The target was an HNH nuclease domain-containing protein from Actinomycetes, possibly a single domain of it, with this sequence: MAVFLAVGPGGRVKVPVAISERTLKIVWSEAGGKCSLCRVLVLTPGTEADDPSVFGELAHIVAKSPGGPRAGGLDPDKLDLHDNLMLLCNKHHKQVDDQPNHFTVEKLRRLKRALRS

The starting design was a 93-residue minibinder: SEERREFRDLMLGAFDSWSAAAKRAKARGILTFNLDEWLKILAQMLLVAFGDIDLDEEKFRKLGVTDEVLERLKELRAFFKRNRAKIEEEHAQ

Here is the predicted structure of the unmutated complex.
Amino acid sequence: MAVFLAVGPGGRVKVPVAISERTLKIVWSEAGGKCSLCRVLVLTPGTEADDPSVFGELAHIVAKSPGGPRAGGLDPDKLDLHDNLMLLCNKHHKQVDDQPNHFTVEKLRRLKRALRS
Amino acid sequence: SEERREFRDLMLGAFDSWSAAAKRAKARGILTFNLDEWLKILAQMLLVAFGDIDLDEEKFRKLGVTDEVLERLKELRAFFKRNRAKIEEEHAQ
């Protein structure tokens, strides 16, 4: 029988792991700033009035949330590491997560490996 | 292609140089920014590297970019210009 204990006053039960600056650099540079599915550059130049727009997102290959797309089978400590992340434009990030039976872990990992070639 | 891999490696090197400079500035209280602001600077570096915008050294210096980072960015842009066709080439299967 597993027993869960609450941490006393001032303690935290758990803090979610956040994507690090180093991980972001690796994923963005491997993708060259382009969507891993359609290869569109996921940023638009700024104007005199506004900074550049960034519409690229880091997509989890194995979902971080329980019950999410392609969830399960990966150590929680590895969910936010670069091997489990890929750069997608917002359109394809939504499609990949809405159609997880087509965009399987194996397909996404193959696409990510192709970026390194 | 080897040119695509080298471009990627040069890009990561420029990003690492910026990250190191930003950490030193942050430790001295000169610069504070979150991950989103850091990403916007990377986006500008990428736009310069691909030749989509000109390198505006004054603008980058105002953002806290050092001379070392600017040198790496110039090298990255020059490499892309020389090797654009091979870097952007789709490989035949």
């Amino acid at each position: 029988m597993a027993v869960f204990l609450a941490v006393g006053p001032g303690g935290r039960v758990k803090v979610p792991v956040a994507i690090s600056e180093r991980t972001l650099k690796i994923v963005w540079s491997e993708a060259g700033g382009k969507c891993s599915l359609c290869r569109v550059l996921v940023l638009t130049p700024g104007t005199e009035a506004d900074d550049p727009s960034v519409f690229g997102e880091l997509a989890h290959i194995v979902a971080k949330s329980p019950g999410g797309p392609r969830a399960g089978g990966l150590d929680p400590d590895k969910l936010d590491l670069h091997d489990n992340l890929m750069l997608l434009c917002n359109k394809h990030h939504k499609q990949v997560d809405d159609q997880p039976n087509h965009f399987t872990v194996e397909k996404l990992r193959r696409l990510k490996r192709a970026l390194r070639s | 292609s080897e040119e695509r891999r080298e471009f990627r490696d040069l890009m990561l090197g420029a990003f690492d140089s910026w990250s190191a400079a930003a950490k030193r500035a942050k430790a001295r209280g000169i610069l504070t920014f979150n991950l989103d602001e850091w990403l916007k600077i990377l986006a500008q570096m990428l736009l310069v590297a691909f030749g989509d915008i000109d390198l505006d050294e004054e603008k980058f210096r105002k953002l806290g970019v050092t001379d070392e980072v600017l040198e790496r960015l110039k090298e990255l842009r020059a490499f892309f210009k020389r090797n654009r066709a091979k870097i952007e080439e789709e490989h035949a299967q």

The site centered on a target helix bearing Glu21, Leu24, Lys25, Trp28 and Ser29, and extended to nearby loops and the target's C-terminal end. The binder's first helix laid Leu12 and Phe15 against target Lys25, whose charge was paired with binder Asp16. Its second helix covered target Trp28 with Leu39 and Leu46, and reached a nonpolar loop patch formed by target Leu41, Leu43, Pro45 and Pro52.

All structures and outcomes here were computed, not measured in an experiment. Each candidate was made from, and compared with, the best binder so far, called the working design.

The first candidate changed Arg8 to Ser in the first helix and Glu88 to Asp in the fourth. Arg8 had rested against target Ser29 and Glu30 and hydrogen-bonded to the backbone of Leu115 and Arg116, while Glu88 had formed a salt bridge with target Lys34. The pair was predicted to weaken binding. No reliable bound arrangement emerged, so there were no new contacts to inspect. Both side chains became shorter and may have lost reach, but neither could be blamed individually.

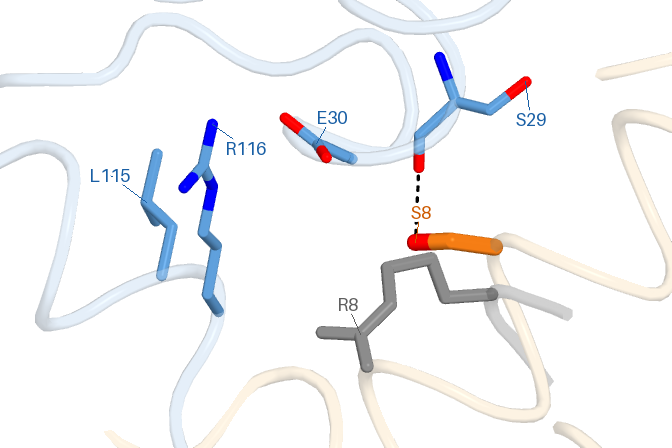
Binder Arg8 (gray) to Ser (orange), with target Ser29, Glu30, Leu115 and Arg116 in blue. Here and below, any dashes link polar atoms that lie close in one sampled model; some don't hold up in repeat predictions, and the text doesn't count them.

Arg8 to Ser was next paired with Arg4 to Met, one helical turn away, where the arginine had only grazed target Ser117. The calculation disfavored this candidate and could not place it with confidence. Removing positive, hydrogen-bonding side chains near the target's C-terminus may have loosened that end of the helix.

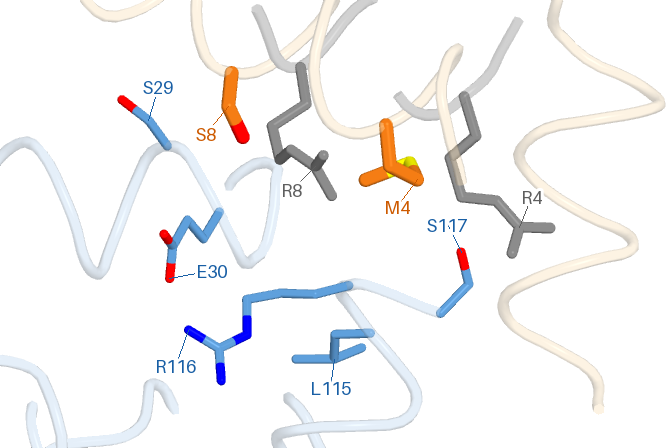
Arg8 to Ser and Arg4 to Met, beside target Ser29, Glu30, Leu115, Arg116 and Ser117.

In the second helix, Lys40 to Glu came with Leu47 to Phe. Lys40 had lain just within reach of target Asp51, and Leu47 had nestled among target Leu43, Pro45 and Pro52. The predicted effect was negative, and the binder's position became uncertain. Glutamate might have repelled Asp51, or the rigid ring might have fitted the loop patch poorly.

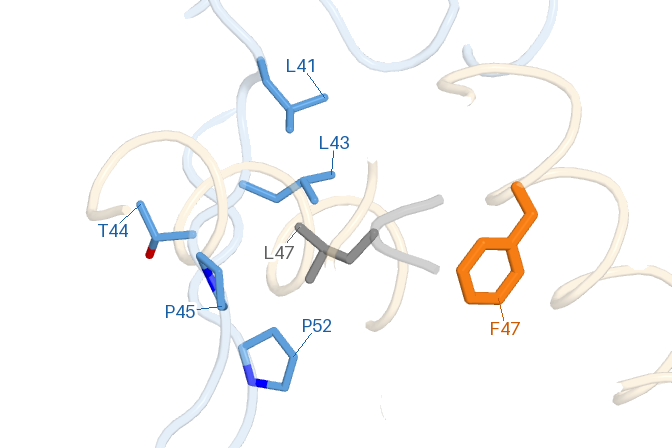
Leu47 to Phe, laid onto the working design's pose, with target Leu41, Leu43, Thr44, Pro45 and Pro52.

Another candidate combined Leu47 to Tyr, at that same patch, with Ser19 to Glu in the first helix. Ser19 had hydrogen-bonded to target Glu21 and touched Lys25. This combination was inferior by the score and gave no dependable complex. An acid facing Glu21 was one plausible cause. Crowding was another, since both candidates with a ring at binder position 47 lost ground, though neither tested it alone.

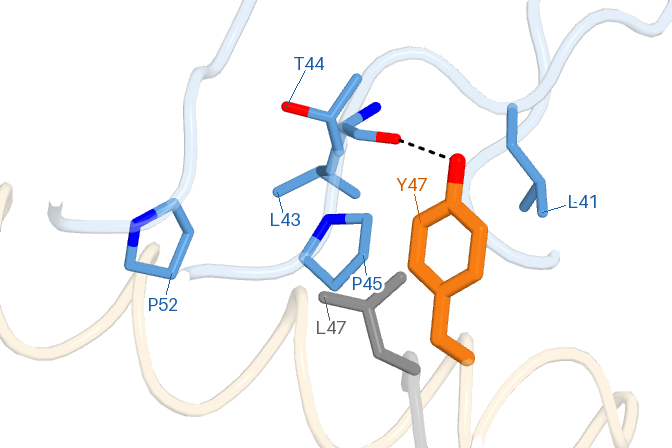
Leu47 to Tyr among target Leu41, Leu43, Thr44, Pro45 and Pro52.

Leu12 to Pro and Leu35 to Ile were then tried together. Leu12 had contacted target Lys25 and Ile26, and Leu35, in the second helix, had met target Glu21 and Leu24. Binding was predicted to weaken, with no clear placement on the target. Proline lacks the backbone hydrogen that a helix needs, making it the natural suspect, although isoleucine's branching near the backbone could also have disturbed the fit.

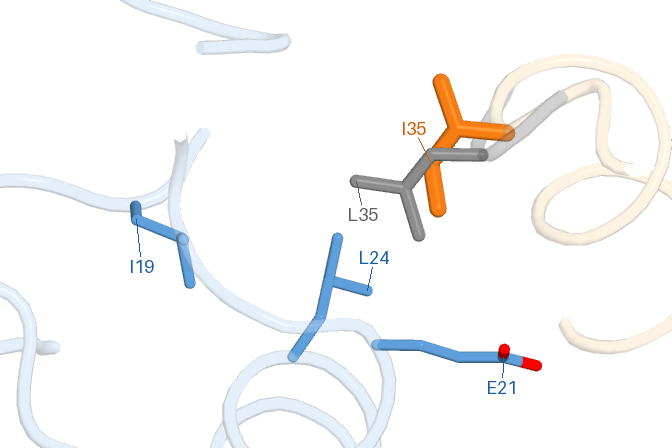
Leu35 to Ile near target Ile19, Glu21 and Leu24.

Ile87 to Val trimmed a fourth-helix residue that had no lasting contact with the target. The score was essentially unchanged, and the starting sequence remained the working design. Valine also stayed clear of the target. Elsewhere, binder Ser19 gained a hydrogen bond to target Lys25, while binder Met11 and Leu35 lost touch with target Gly32 and Glu21, respectively. A small change away from the interface was apparently tolerated.

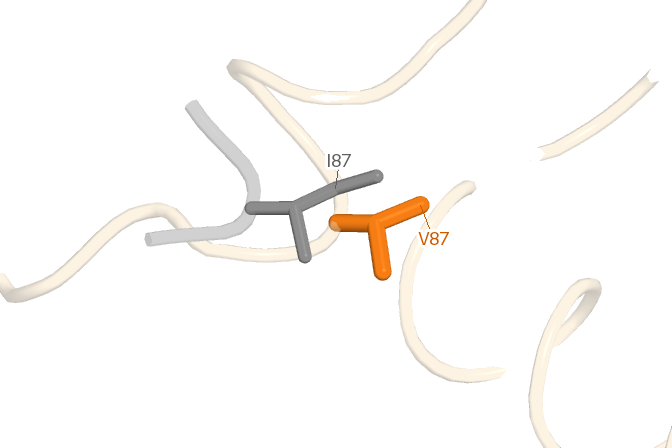
Ile87 to Val, with no target residue near enough to draw.

The next candidate changed Arg4 to Tyr and Lys23 to Tyr, both in the first helix. The old residues had merely brushed target Ser117 and Glu21, respectively. The calculation disfavored the pair and left the binding geometry unresolved. Charges attract without close packing, so these basic residues may have contributed more than their faint contacts suggested.

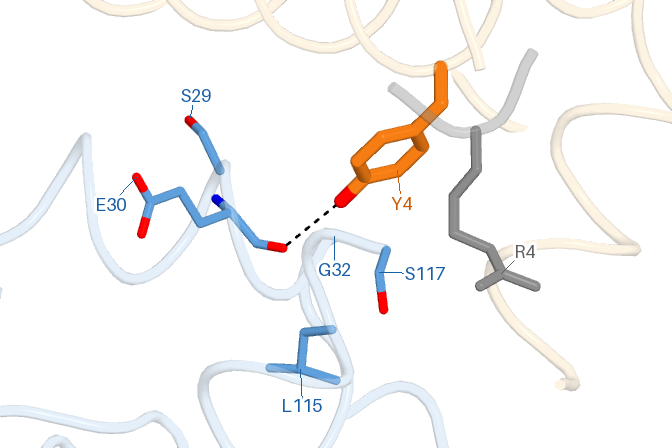
Arg4 to Tyr with target Ser29, Glu30, Gly32, Leu115 and Ser117.

Met11 to Phe altered a first-helix residue that had lain against target Ser29 and Gly32. On its own, this substitution was predicted to weaken binding, and no trustworthy pose was found. Serine and glycine leave the target's backbone close to the surface, where there was probably too little room for a broad, rigid ring.

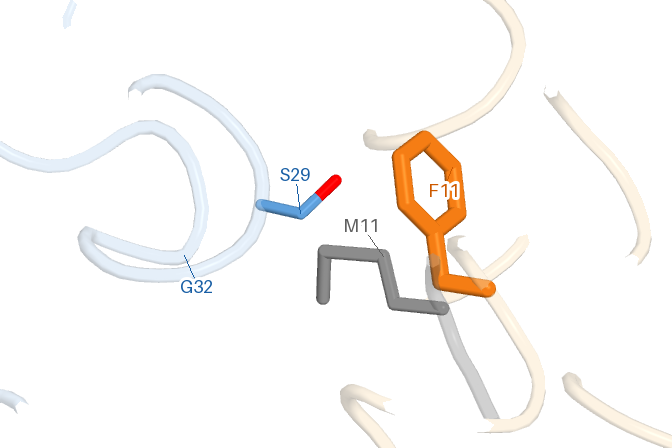
Met11 to Phe opposite target Ser29 and Gly32.

Phe33 to Tyr added a hydroxyl in the loop between the first two helices, where phenylalanine had made no consistent target contact. The predicted effect was positive, and this candidate became the working design. Tyrosine made no consistent contact either. However, binder Ser19 gained a hydrogen bond to target Lys25, binder Leu42 met target Trp28, and binder His91 met target Arg39. The binder may have settled a little differently, but direct contacts at the substituted position did not explain the gain.

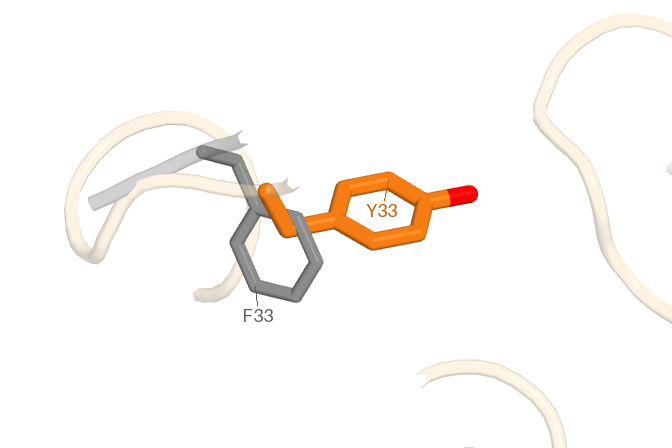
Phe33 to Tyr, with no target residue within drawing distance.

Arg4 to Met was then made alone. In the new working design, Arg4 had only a glancing contact with target Leu115. The candidate was far inferior by the score and could not be positioned reliably. So faint a contact did not account for so large a loss. Because methionine keeps much of arginine's length, the result suggested a role for the charged, hydrogen-bonding tip.

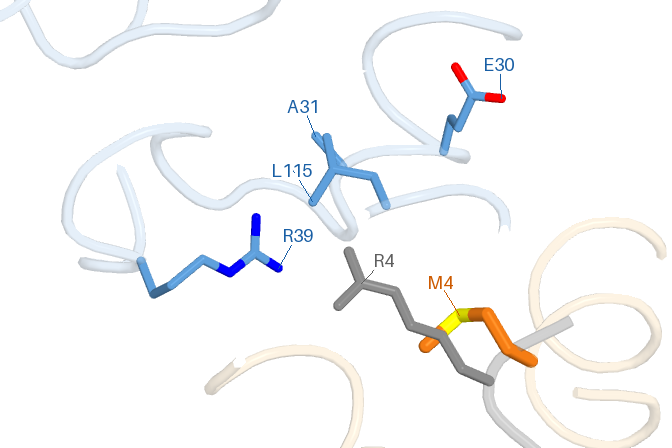
Arg4 to Met near target Glu30, Ala31, Arg39 and Leu115.

Leu42 to Met, in the second helix, came with His91 to Pro, in the binder's tail. Leu42 had leaned on target Trp28, and His91 had touched and hydrogen-bonded to target Arg39. The calculation favored the pair, and both were carried forward. Met42 kept Trp28 and also reached target Leu24, while Pro91 lay against target Ala114 instead of Arg39. Flexible methionine may have filled the nonpolar surface better, and proline may have steadied the tail, but their contributions were not separated.

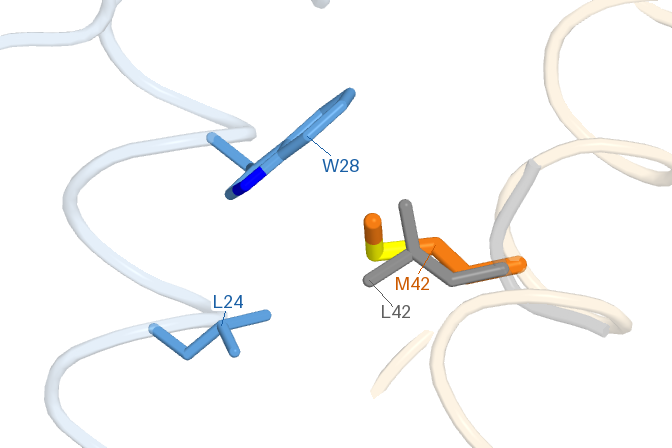
Leu42 to Met beside target Leu24 and Trp28.

Arg8 to Ser returned, now with Met11 to Leu. Arg8 had been touching target Ser29 and Glu30 and bonding to the backbone of Arg116, while Met11 had covered target Ser29 and Gly32. These substitutions were predicted to strengthen binding and joined the working design. Ser8 hydrogen-bonded to the backbone of target Ser29, and Leu11 rested against the same residue. The compact pair may have suited this shallow surface. Ser8 had appeared earlier in disfavored candidates, so either its partners caused those losses or its value depended on the surrounding sequence.

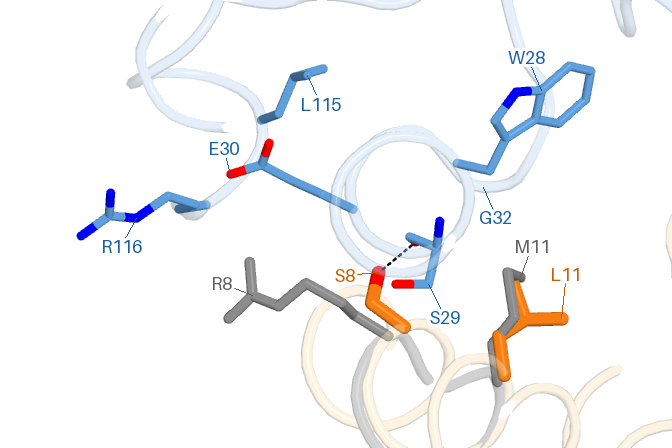
Arg8 to Ser and Met11 to Leu, with target Trp28, Ser29, Glu30, Gly32, Leu115 and Arg116.

Arg4 to Glu was combined with Glu88 to Phe. Arg4 had hovered at the edge of target Arg39, Ala114, Leu115 and Ser117, and Glu88 had retained its salt bridge to target Lys34. The predicted effect was strongly negative, with no convincing bound structure. Reversing the charge near the target's C-terminus and removing the partner of Lys34 could both have contributed.

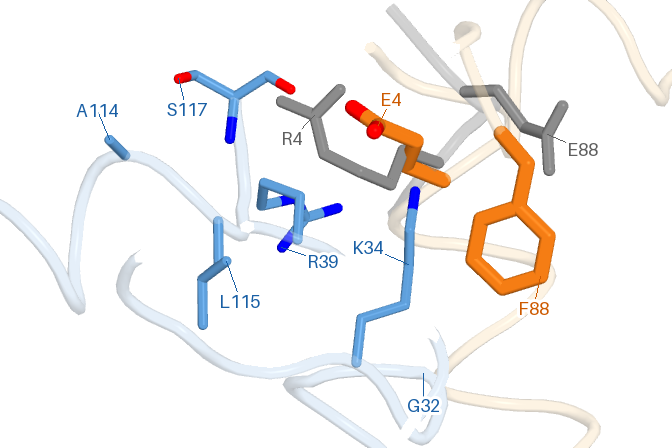
Arg4 to Glu and Glu88 to Phe, with target Gly32, Lys34, Arg39, Ala114, Leu115 and Ser117.

Trp38 to Leu shrank a second-helix residue that had pressed against target Leu24 and Lys25. The result was superior by the score and became the working design. Leu38 kept those contacts and added target Glu21, and binder Met42 now reached target Lys25 as well. Removing the bulky ring probably let the binder and target helices fit together more snugly.

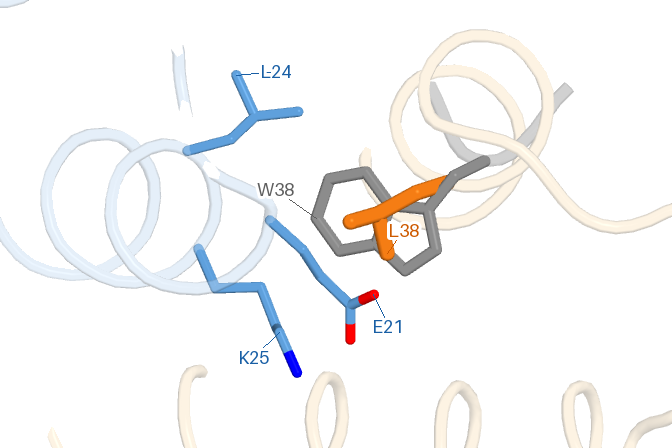
Trp38 to Leu facing target Glu21, Leu24 and Lys25.

Glu88 to Phe was then tested alone, replacing the acid paired with target Lys34. The calculation disfavored it. Phenylalanine still touched the lysine, but the salt bridge was gone, and binder Pro91 lost contact with target Ala114. Nonpolar packing was apparently a poor exchange for charge pairing here.

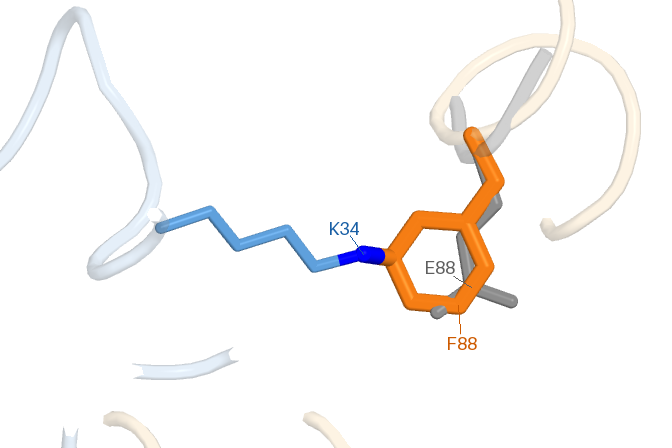
Glu88 to Phe next to target Lys34.

Glu88 to Asp shortened the same partner of target Lys34 while keeping its charge. The predicted effect was about neutral, so the working design kept glutamate. Aspartate preserved the salt bridge, suggesting that charge mattered more than length at this position.

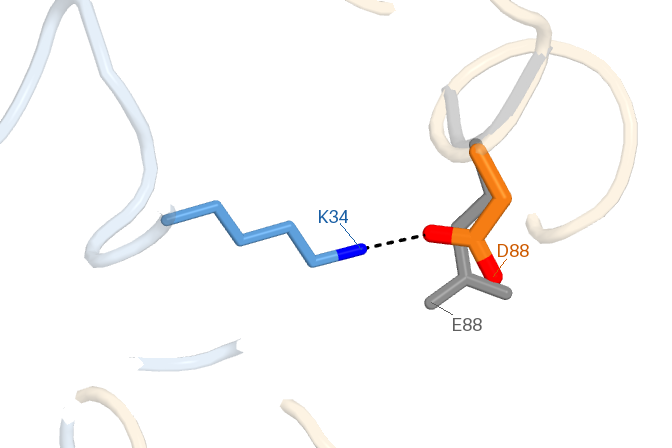
Glu88 to Asp alongside target Lys34.

The best design overall carried Arg8 to Ser, Met11 to Leu, Phe33 to Tyr, Trp38 to Leu, Leu42 to Met and His91 to Pro. It was far superior to the start by the score, and its interface was predicted with confidence. Its sequence was: SEERREFSDLLLGAFDSWSAAAKRAKARGILTYNLDELLKIMAQMLLVAFGDIDLDEEKFRKLGVTDEVLERLKELRAFFKRNRAKIEEEPAQ

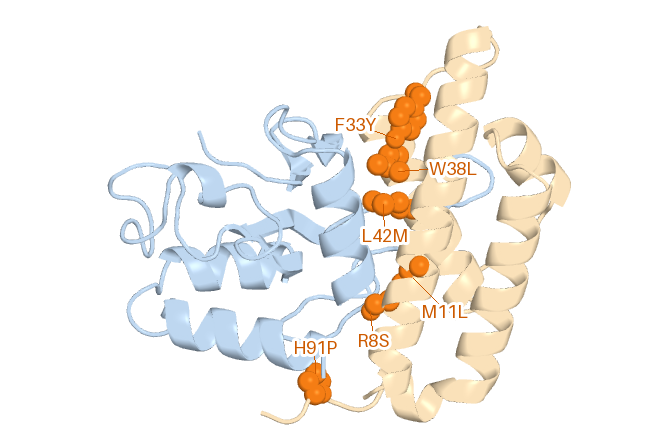
The whole final complex, with the target pale blue, the binder pale orange and side chains that differ from the start as orange spheres.

Taken together, the predictions favored a binder that covered target Leu24, Lys25 and Trp28 with mostly aliphatic side chains, including Leu38 and Met42 alongside the original Leu12, Phe15, Leu39 and Leu46. Binder Leu47, Phe50 and Ile53 covered the nonpolar loop patch, and the compact Ser8 and Leu11 were favored as a pair against target Ser29. Several of these positions were never varied, so their roles rested on modelled contacts alone.

Around that core, the predictions favored complementary polar groups. In the final model, binder Asp16 paired with target Lys25, binder Lys40 with target Asp51, and binder Glu88 with target Lys34, where aspartate served about equally. Target Glu21 drew a salt bridge from binder Lys23 and hydrogen bonds from Ser19 and Tyr33, which by then reached the target. Binder Arg4 bonded to the backbone of target Ser117, and despite the like charge of target Arg39 nearby, every candidate that replaced it was disfavored.

The clearest things the predictions argued against were losing that arginine, replacing the acid at binder position 88 with a nonpolar ring, and having bulky aromatics at positions 11 or 38. On the weaker evidence of paired substitutions, they also disfavored rings at 23 or 47, acids at 19 or 40 facing the target's own acids, and proline within the first helix.